# Editing a nanobody against a DUF3568 family protein

A methionine stands out among the alanines of a helical patch on the target, a DUF3568 family protein from unclassified Opitutaceae. The starting nanobody covers this patch and reaches the neighboring strands and loops.

Target sequence: MTMKIPLVLSATLAVSALVTGCKTVDVSSRESGSMQAVYQYGEFSMLLNGTAPAAAAAAEAAIKELDLYAVSKKLNTYDAELVARTRKDQKVTIAINEVNSRQTMIKIRVGATGDLAVSRQIYDAVERNMAAGDKPAH

Starting nanobody: EVQLQESGGGLVQAGGSLRLSCAASGSSISNYFMGWYRQAPGKQREVVAVIASSGSAAYVDSVKGRFTISRDNAKNTVYLQMNSLKPEDTAVYYCNVQRVRGGSYSEWGKGTLVTVSS

Predicted structure:
Amino acid sequence: MTMKIPLVLSATLAVSALVTGCKTVDVSSRESGSMQAVYQYGEFSMLLNGTAPAAAAAAEAAIKELDLYAVSKKLNTYDAELVARTRKDQKVTIAINEVNSRQTMIKIRVGATGDLAVSRQIYDAVERNMAAGDKPAH
Amino acid sequence: EVQLQESGGGLVQAGGSLRLSCAASGSSISNYFMGWYRQAPGKQREVVAVIASSGSAAYVDSVKGRFTISRDNAKNTVYLQMNSLKPEDTAVYYCNVQRVRGGSYSEWGKGTLVTVSS
């Protein structure tokens, strides 16, 4: 009886195919310098330091800073969702989920198929508002 | 470190109003996220409202339009104005301070009891 070894190799190829749709995007953090976000299937994802409520307040500030049209906000203790629209009437969805006691995942989608440039712009505004406090100069 | 002291809790009838205060000491809160959380008997502590250093705020749905978080950085104090109170708002209310930059930092107040009677 012959075993089908190609089936095991096929599983390996499927994993490789999943990776081809993933991008890493360099982003700046005022605290940590250059970091990498993930952009996959139209969704921009990044870890933030802090709690979900702090990230939600920072996202609200970012929506105002970028002159987006706020549609809805939902805040829970460990997650949040903000929905806005751009001046071109693209839907912006910002999903926030705590990963652990110190870190929160933020996921940004702009439009049905995604928009990396606008998602990056929104992330940068959120990160600035997460790190709004300046330390005294050294 | 920041120390937090809440005040303004008490017994109030449904439909009434209270204003909670959270006085901070030890450091200025001007660059911190501030928040109000509450814990009802037999429940986990839940967020009520948070306010960024910019003044942007977020609220849990159950208090939107009734509660307002605000800050007065000159007095190093955060407020929660609670209007149209309901029995479901009965809880111990906790002030929270968070700093994200330069490493995570979080402190809690001792809490103030709010009881809303029917």

All structures and shifts in binding here come from computation, not experiment. Residues are numbered sequentially along each chain, without an antibody numbering scheme.

## 1. V100S

Binder V100, in CDR3, rests against target N49 and M130. With serine there, the mutant is a far poorer predicted binder and has no reliable pose. The likely cost is the loss of nonpolar surface against the methionine.

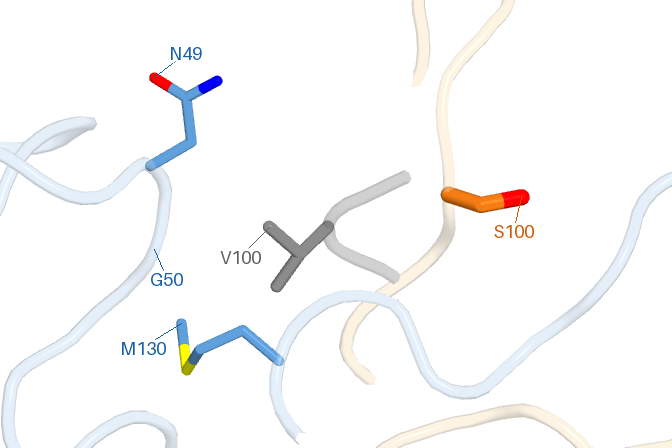
V100S laid onto the earlier pose, with the old side chain gray, the new one orange and target N49, G50 and M130 blue. In every panel, a dashed line is a polar contact in that particular model; the text follows the consensus of the predictions, so the two can differ.

## 2. S56L/Y59F

In CDR2, S56 touches target A61, while Y59 grazes target L75. The pair makes a much poorer predicted binder. The complex cannot be modelled with confidence, so no contacts show whether the added leucine or the missing tyrosine hydroxyl is responsible.

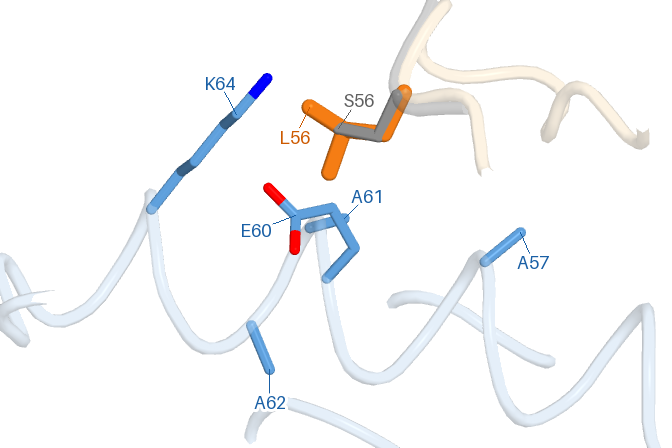
S56L laid onto the earlier pose, near target E60, A61 and K64.

## 3. F33S/R101K

F33 in CDR1 lies against target A54 and M130. R101 in CDR3 hydrogen-bonds to the backbone of target R30, close to that residue's positive charge. Predicted binding is about the same, and the starting design stays.

S33 only brushes target A54, K101 brushes target D134 and A137, and binder V100 loses target M130. CDR2 meanwhile gains packing on target A57 and E60, which may offset the losses.

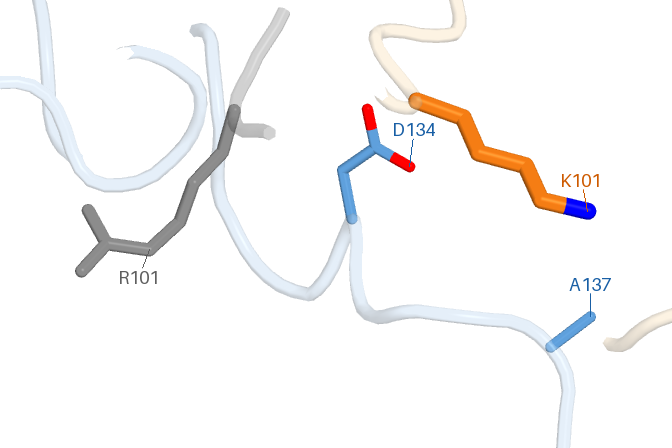
R101K near target D134 and A137, with the old binder laid onto the new pose.

## 4. S56F

The small CDR2 serine beside target A61 becomes phenylalanine. This mutant is a better predicted binder and becomes the best design so far.

F56 keeps target A61 and reaches target K64, while binder R101 no longer sits near the like charge of target R30. The ring probably helps by covering the alanine and the hydrocarbon stem of the lysine. Nonpolar character alone may not suffice, given mutant 2, although Y59F clouds that comparison.

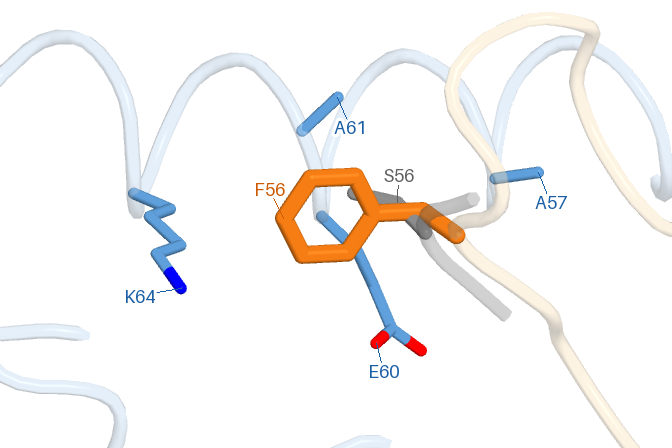
S56F beside target A57, E60, A61 and K64.

## 5. F33I/Q98K

Binder F33 contacts target A54 and M130, and Q98 in CDR3 packs against and hydrogen-bonds to target T51. Replacing both gives a far poorer predicted binder than the S56F design, with no dependable pose. Position 33 tolerates serine in mutant 3, so suspicion falls on burying a lysine charge, but neither edit is tested alone.

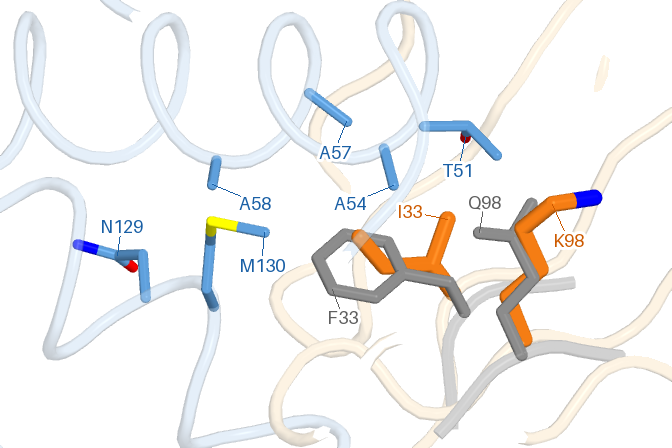
F33I/Q98K with target T51, A54 and M130.

## 6. A57T/V100T

Binder A57, in CDR2, skims target E60, and V100 leans on target M130. The double threonine mutant is a poorer predicted binder.

T57 makes only glancing contact with target E60 and K73. T100 still meets target M130, and both it and binder R101 gain backbone hydrogen bonds to target D134. Those bonds may not repay putting a hydroxyl beside methionine, though A57T could share the blame.

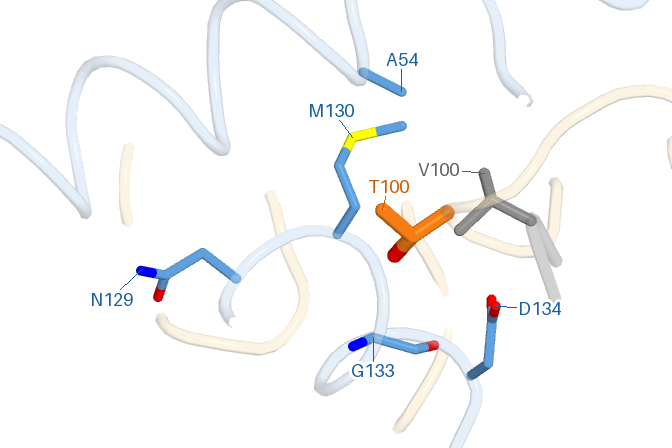
V100T near target M130, G133 and D134, with the old binder laid onto the new pose.

## 7. S27G

S27 in CDR1 has no lasting contact with the target. Glycine leaves predicted binding essentially unchanged and is not kept. G27 makes no steady contact either, which probably explains the tolerance. Binder N31 and R101 gain backbone hydrogen bonds with target D134, to no evident benefit.

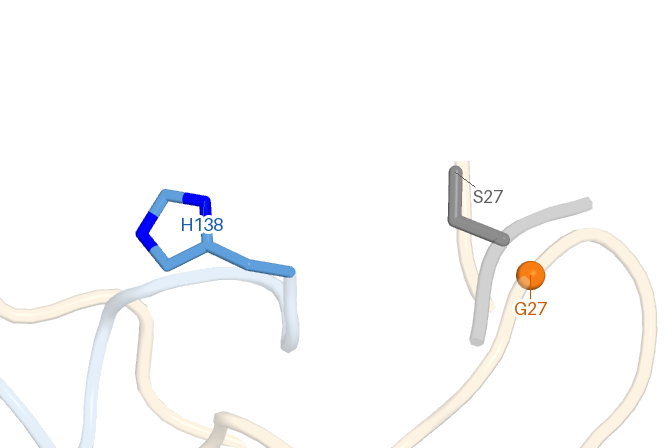
S27G with target H138.

## 8. V100S

The serine edit returns, now on the S56F design, where V100 sits against target M130. The result is a poorer predicted binder. This time there is a pose to read: S100 contacts target N49 instead of M130, supporting the idea that valine's methyl groups are useful against the methionine.

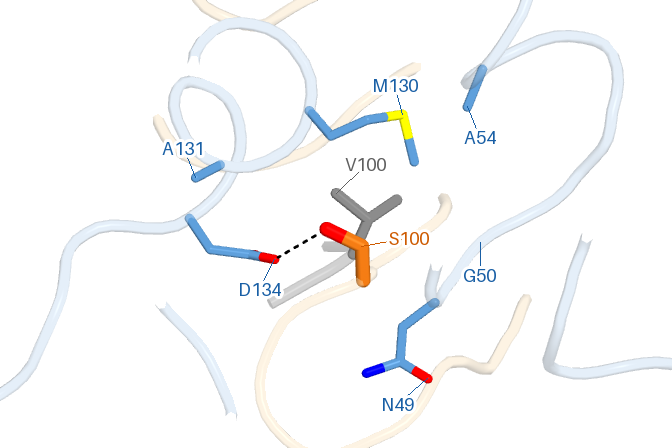
V100S among target N49, A54, M130 and D134.

## 9. S27Q/S104W

Binder S27 lacks a steady partner, while S104 in CDR3 touches target R102. The mutant is neither a better nor a poorer predicted binder, and both edits are dropped.

Q27 remains unengaged, W104 meets the same arginine, and binder R101 gains a salt bridge to target E31. The large ring apparently fits but finds no additional partner.

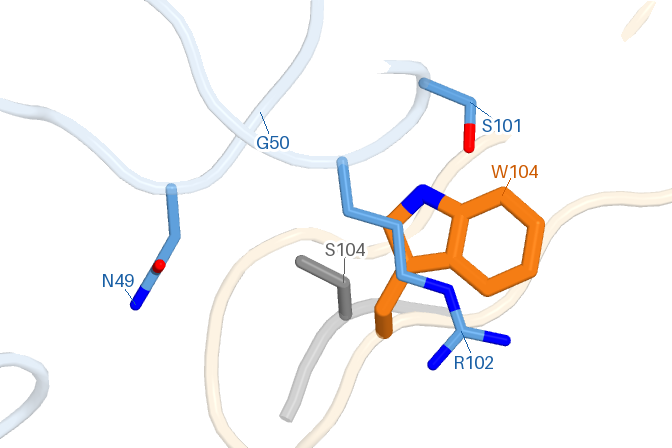
S104W near target N49, G50 and R102.

## 10. V50Q/F56T

In CDR2, V50 rests on target P53, and F56 covers target A61 and K64. With both made more polar, the nanobody is a far poorer predicted binder and cannot be placed reliably. Losing the helpful ring probably contributes, and glutamine's amide may be ill suited to the nonpolar proline.

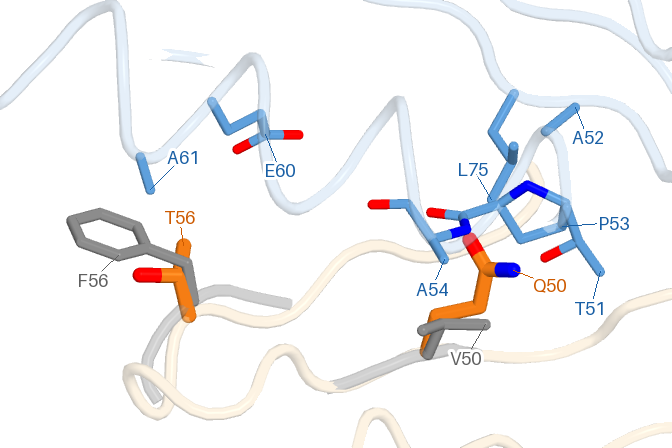
V50Q/F56T laid onto the earlier pose, near target P53, E60 and A61.

## 11. V100R

Arginine replaces the CDR3 valine that contacts target M130. This yields a poorer predicted binder than the best design so far.

R100 keeps target M130 and forms salt bridges with target E31, E127 and D134, while binder F56 adds target E60. These contacts do not explain the decline. Stripping water from the charged groups and ordering a long side chain may cost more than the bridges return.

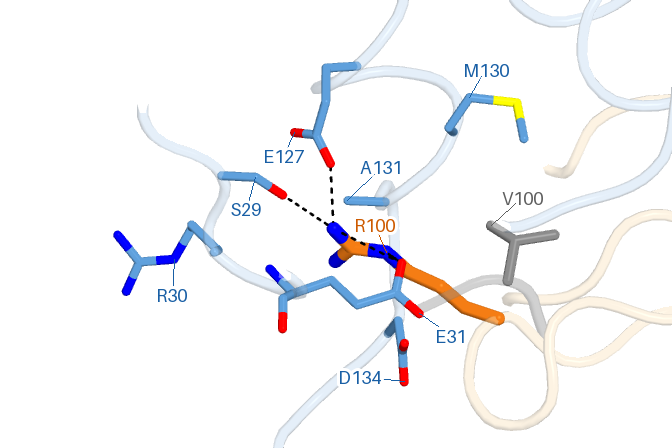
V100R with target E31, E127, M130 and D134.

## 12. N31P/S53R

N31 in CDR1 lies against target G133, their backbones hydrogen-bonded, and S53 in CDR2 just reaches target A132. The mutant is a comparable predicted binder, so the S56F design stands.

P31 loses that bond and only skirts target A132 through K135. R53 packs against target A132 and bonds to its backbone, and binder F33 adds target A57. Gains and losses plausibly cancel.

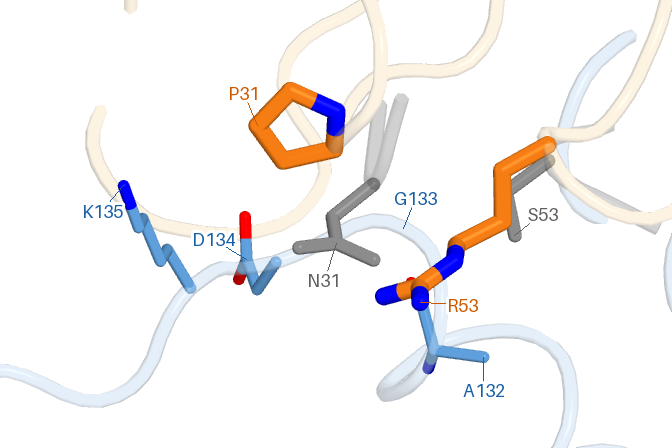
N31P/S53R beside target A132, G133, D134 and K135.

## 13. Y32W/A58L

Y32 in CDR1 makes no stable target contact, and A58 in CDR2 touches target A57. Together the edits give a better predicted binder, and both join S56F in the best design so far.

L58 spans target A56, E60 and K73. Binder F33 and A52 gain packing on target A57, and framework D61 forms a salt bridge with target K74. Since W32 remains unengaged, leucine filling space between helix and strand is the likelier cause, though an indirect effect of tryptophan is possible.

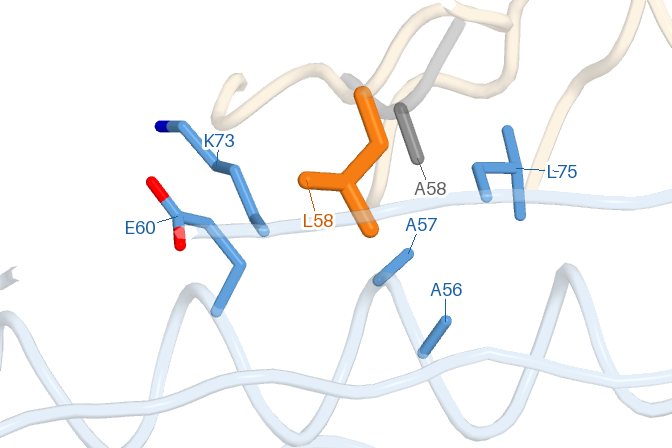
A58L among target A56, A57, E60 and K73.

## 14. Q98F/R101T

Binder Q98 hydrogen-bonds to target T51. R101 now touches target E31 and G133, bonding to the glycine's backbone. The mutant is a poorer predicted binder and is set aside.

F98 contacts target A54 in place of T51, T101 meets target D134 and bonds to the backbone of target A131, and binder V50 adds target A57. The rigid ring may fit badly, or threonine may lack arginine's useful reach.

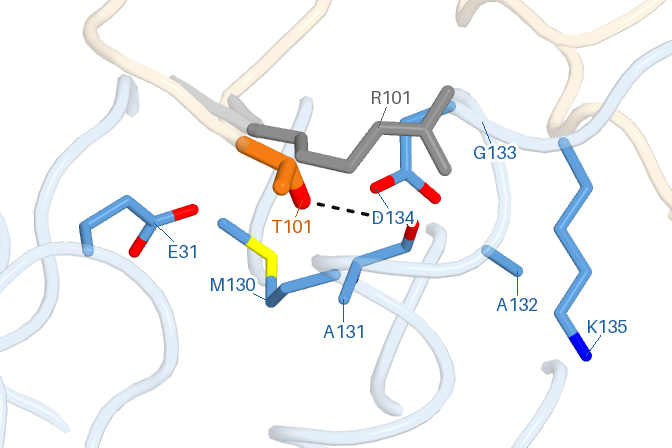
R101T near target E31, A131, G133 and D134.

## 15. Q98L/S104I

Both edits are in CDR3, where Q98 bonds to target T51 and S104 now lightly touches target N49, G50 and R102. A better predicted binder results, and both edits are kept.

L98 gives up the hydrogen bond and only grazes target T51 and A54, whereas I104 settles against target G50 and R102. Binder V50 adds target A57, and F56 adds target E60. Isoleucine may fit these loops better than tryptophan does, and leucine may be easier to bury than glutamine, but their contributions cannot be separated.

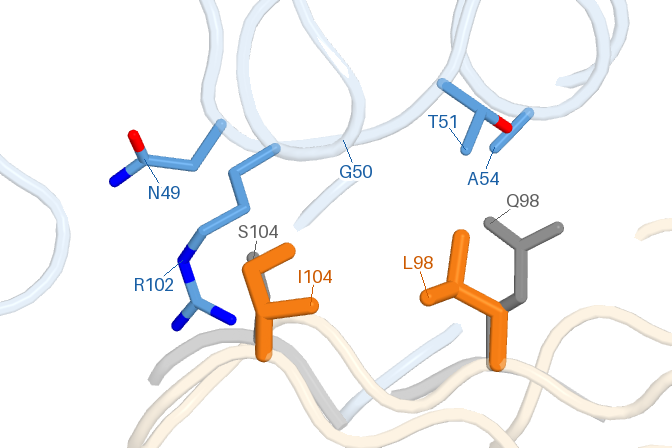
Q98L/S104I with target G50, T51, A54 and R102.

## What this target wants

The best design overall carries Y32W/S56F/A58L/Q98L/S104I. It is a far better predicted binder than the start, with a confidently modelled interface.

Final nanobody: EVQLQESGGGLVQAGGSLRLSCAASGSSISNWFMGWYRQAPGKQREVVAVIASSGFALYVDSVKGRFTISRDNAKNTVYLQMNSLKPEDTAVYYCNVLRVRGGIYSEWGKGTLVTVSS

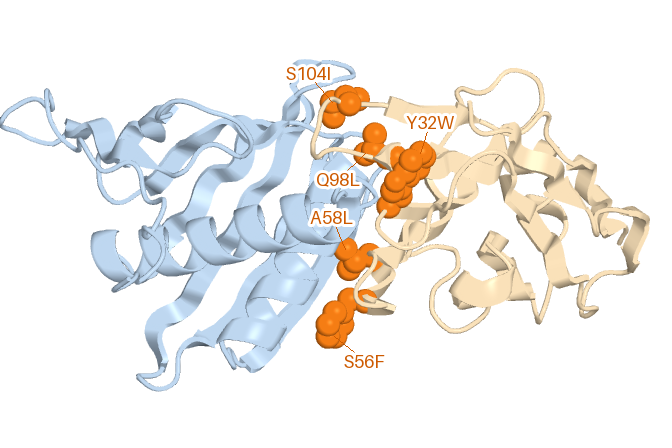
The final complex, with the target pale blue, the binder pale orange and side chains that differ from the start as orange spheres.

The predictions favor nonpolar cover for the target's alanine-rich helical face. The clearest case is an aromatic ring at binder position 56, over target E60, A61 and K64. Leucine at binder 58 and aliphatic side chains at 98 and 104 are also favored, on the evidence of paired edits. Against target M130, binder position 100 does best with compact, nonpolar valine.

Unchanged residues carry much of the rest. Binder F33 covers target A54, A57 and M130, though one mutant loses its ring without net cost, and binder V50 covers target P53 and A57. Framework V47, D61 and K64, never edited, hold the target stretch from K73 to T77.

The predictions disfavor serine or arginine at binder 100 and, less certainly, threonine there, lysine at 98, and polar replacements at 50 and 56. Extra hydrogen bonds and salt bridges around target E31 and D134 come with no predicted gain, so well-fitted nonpolar packing is the more promising route.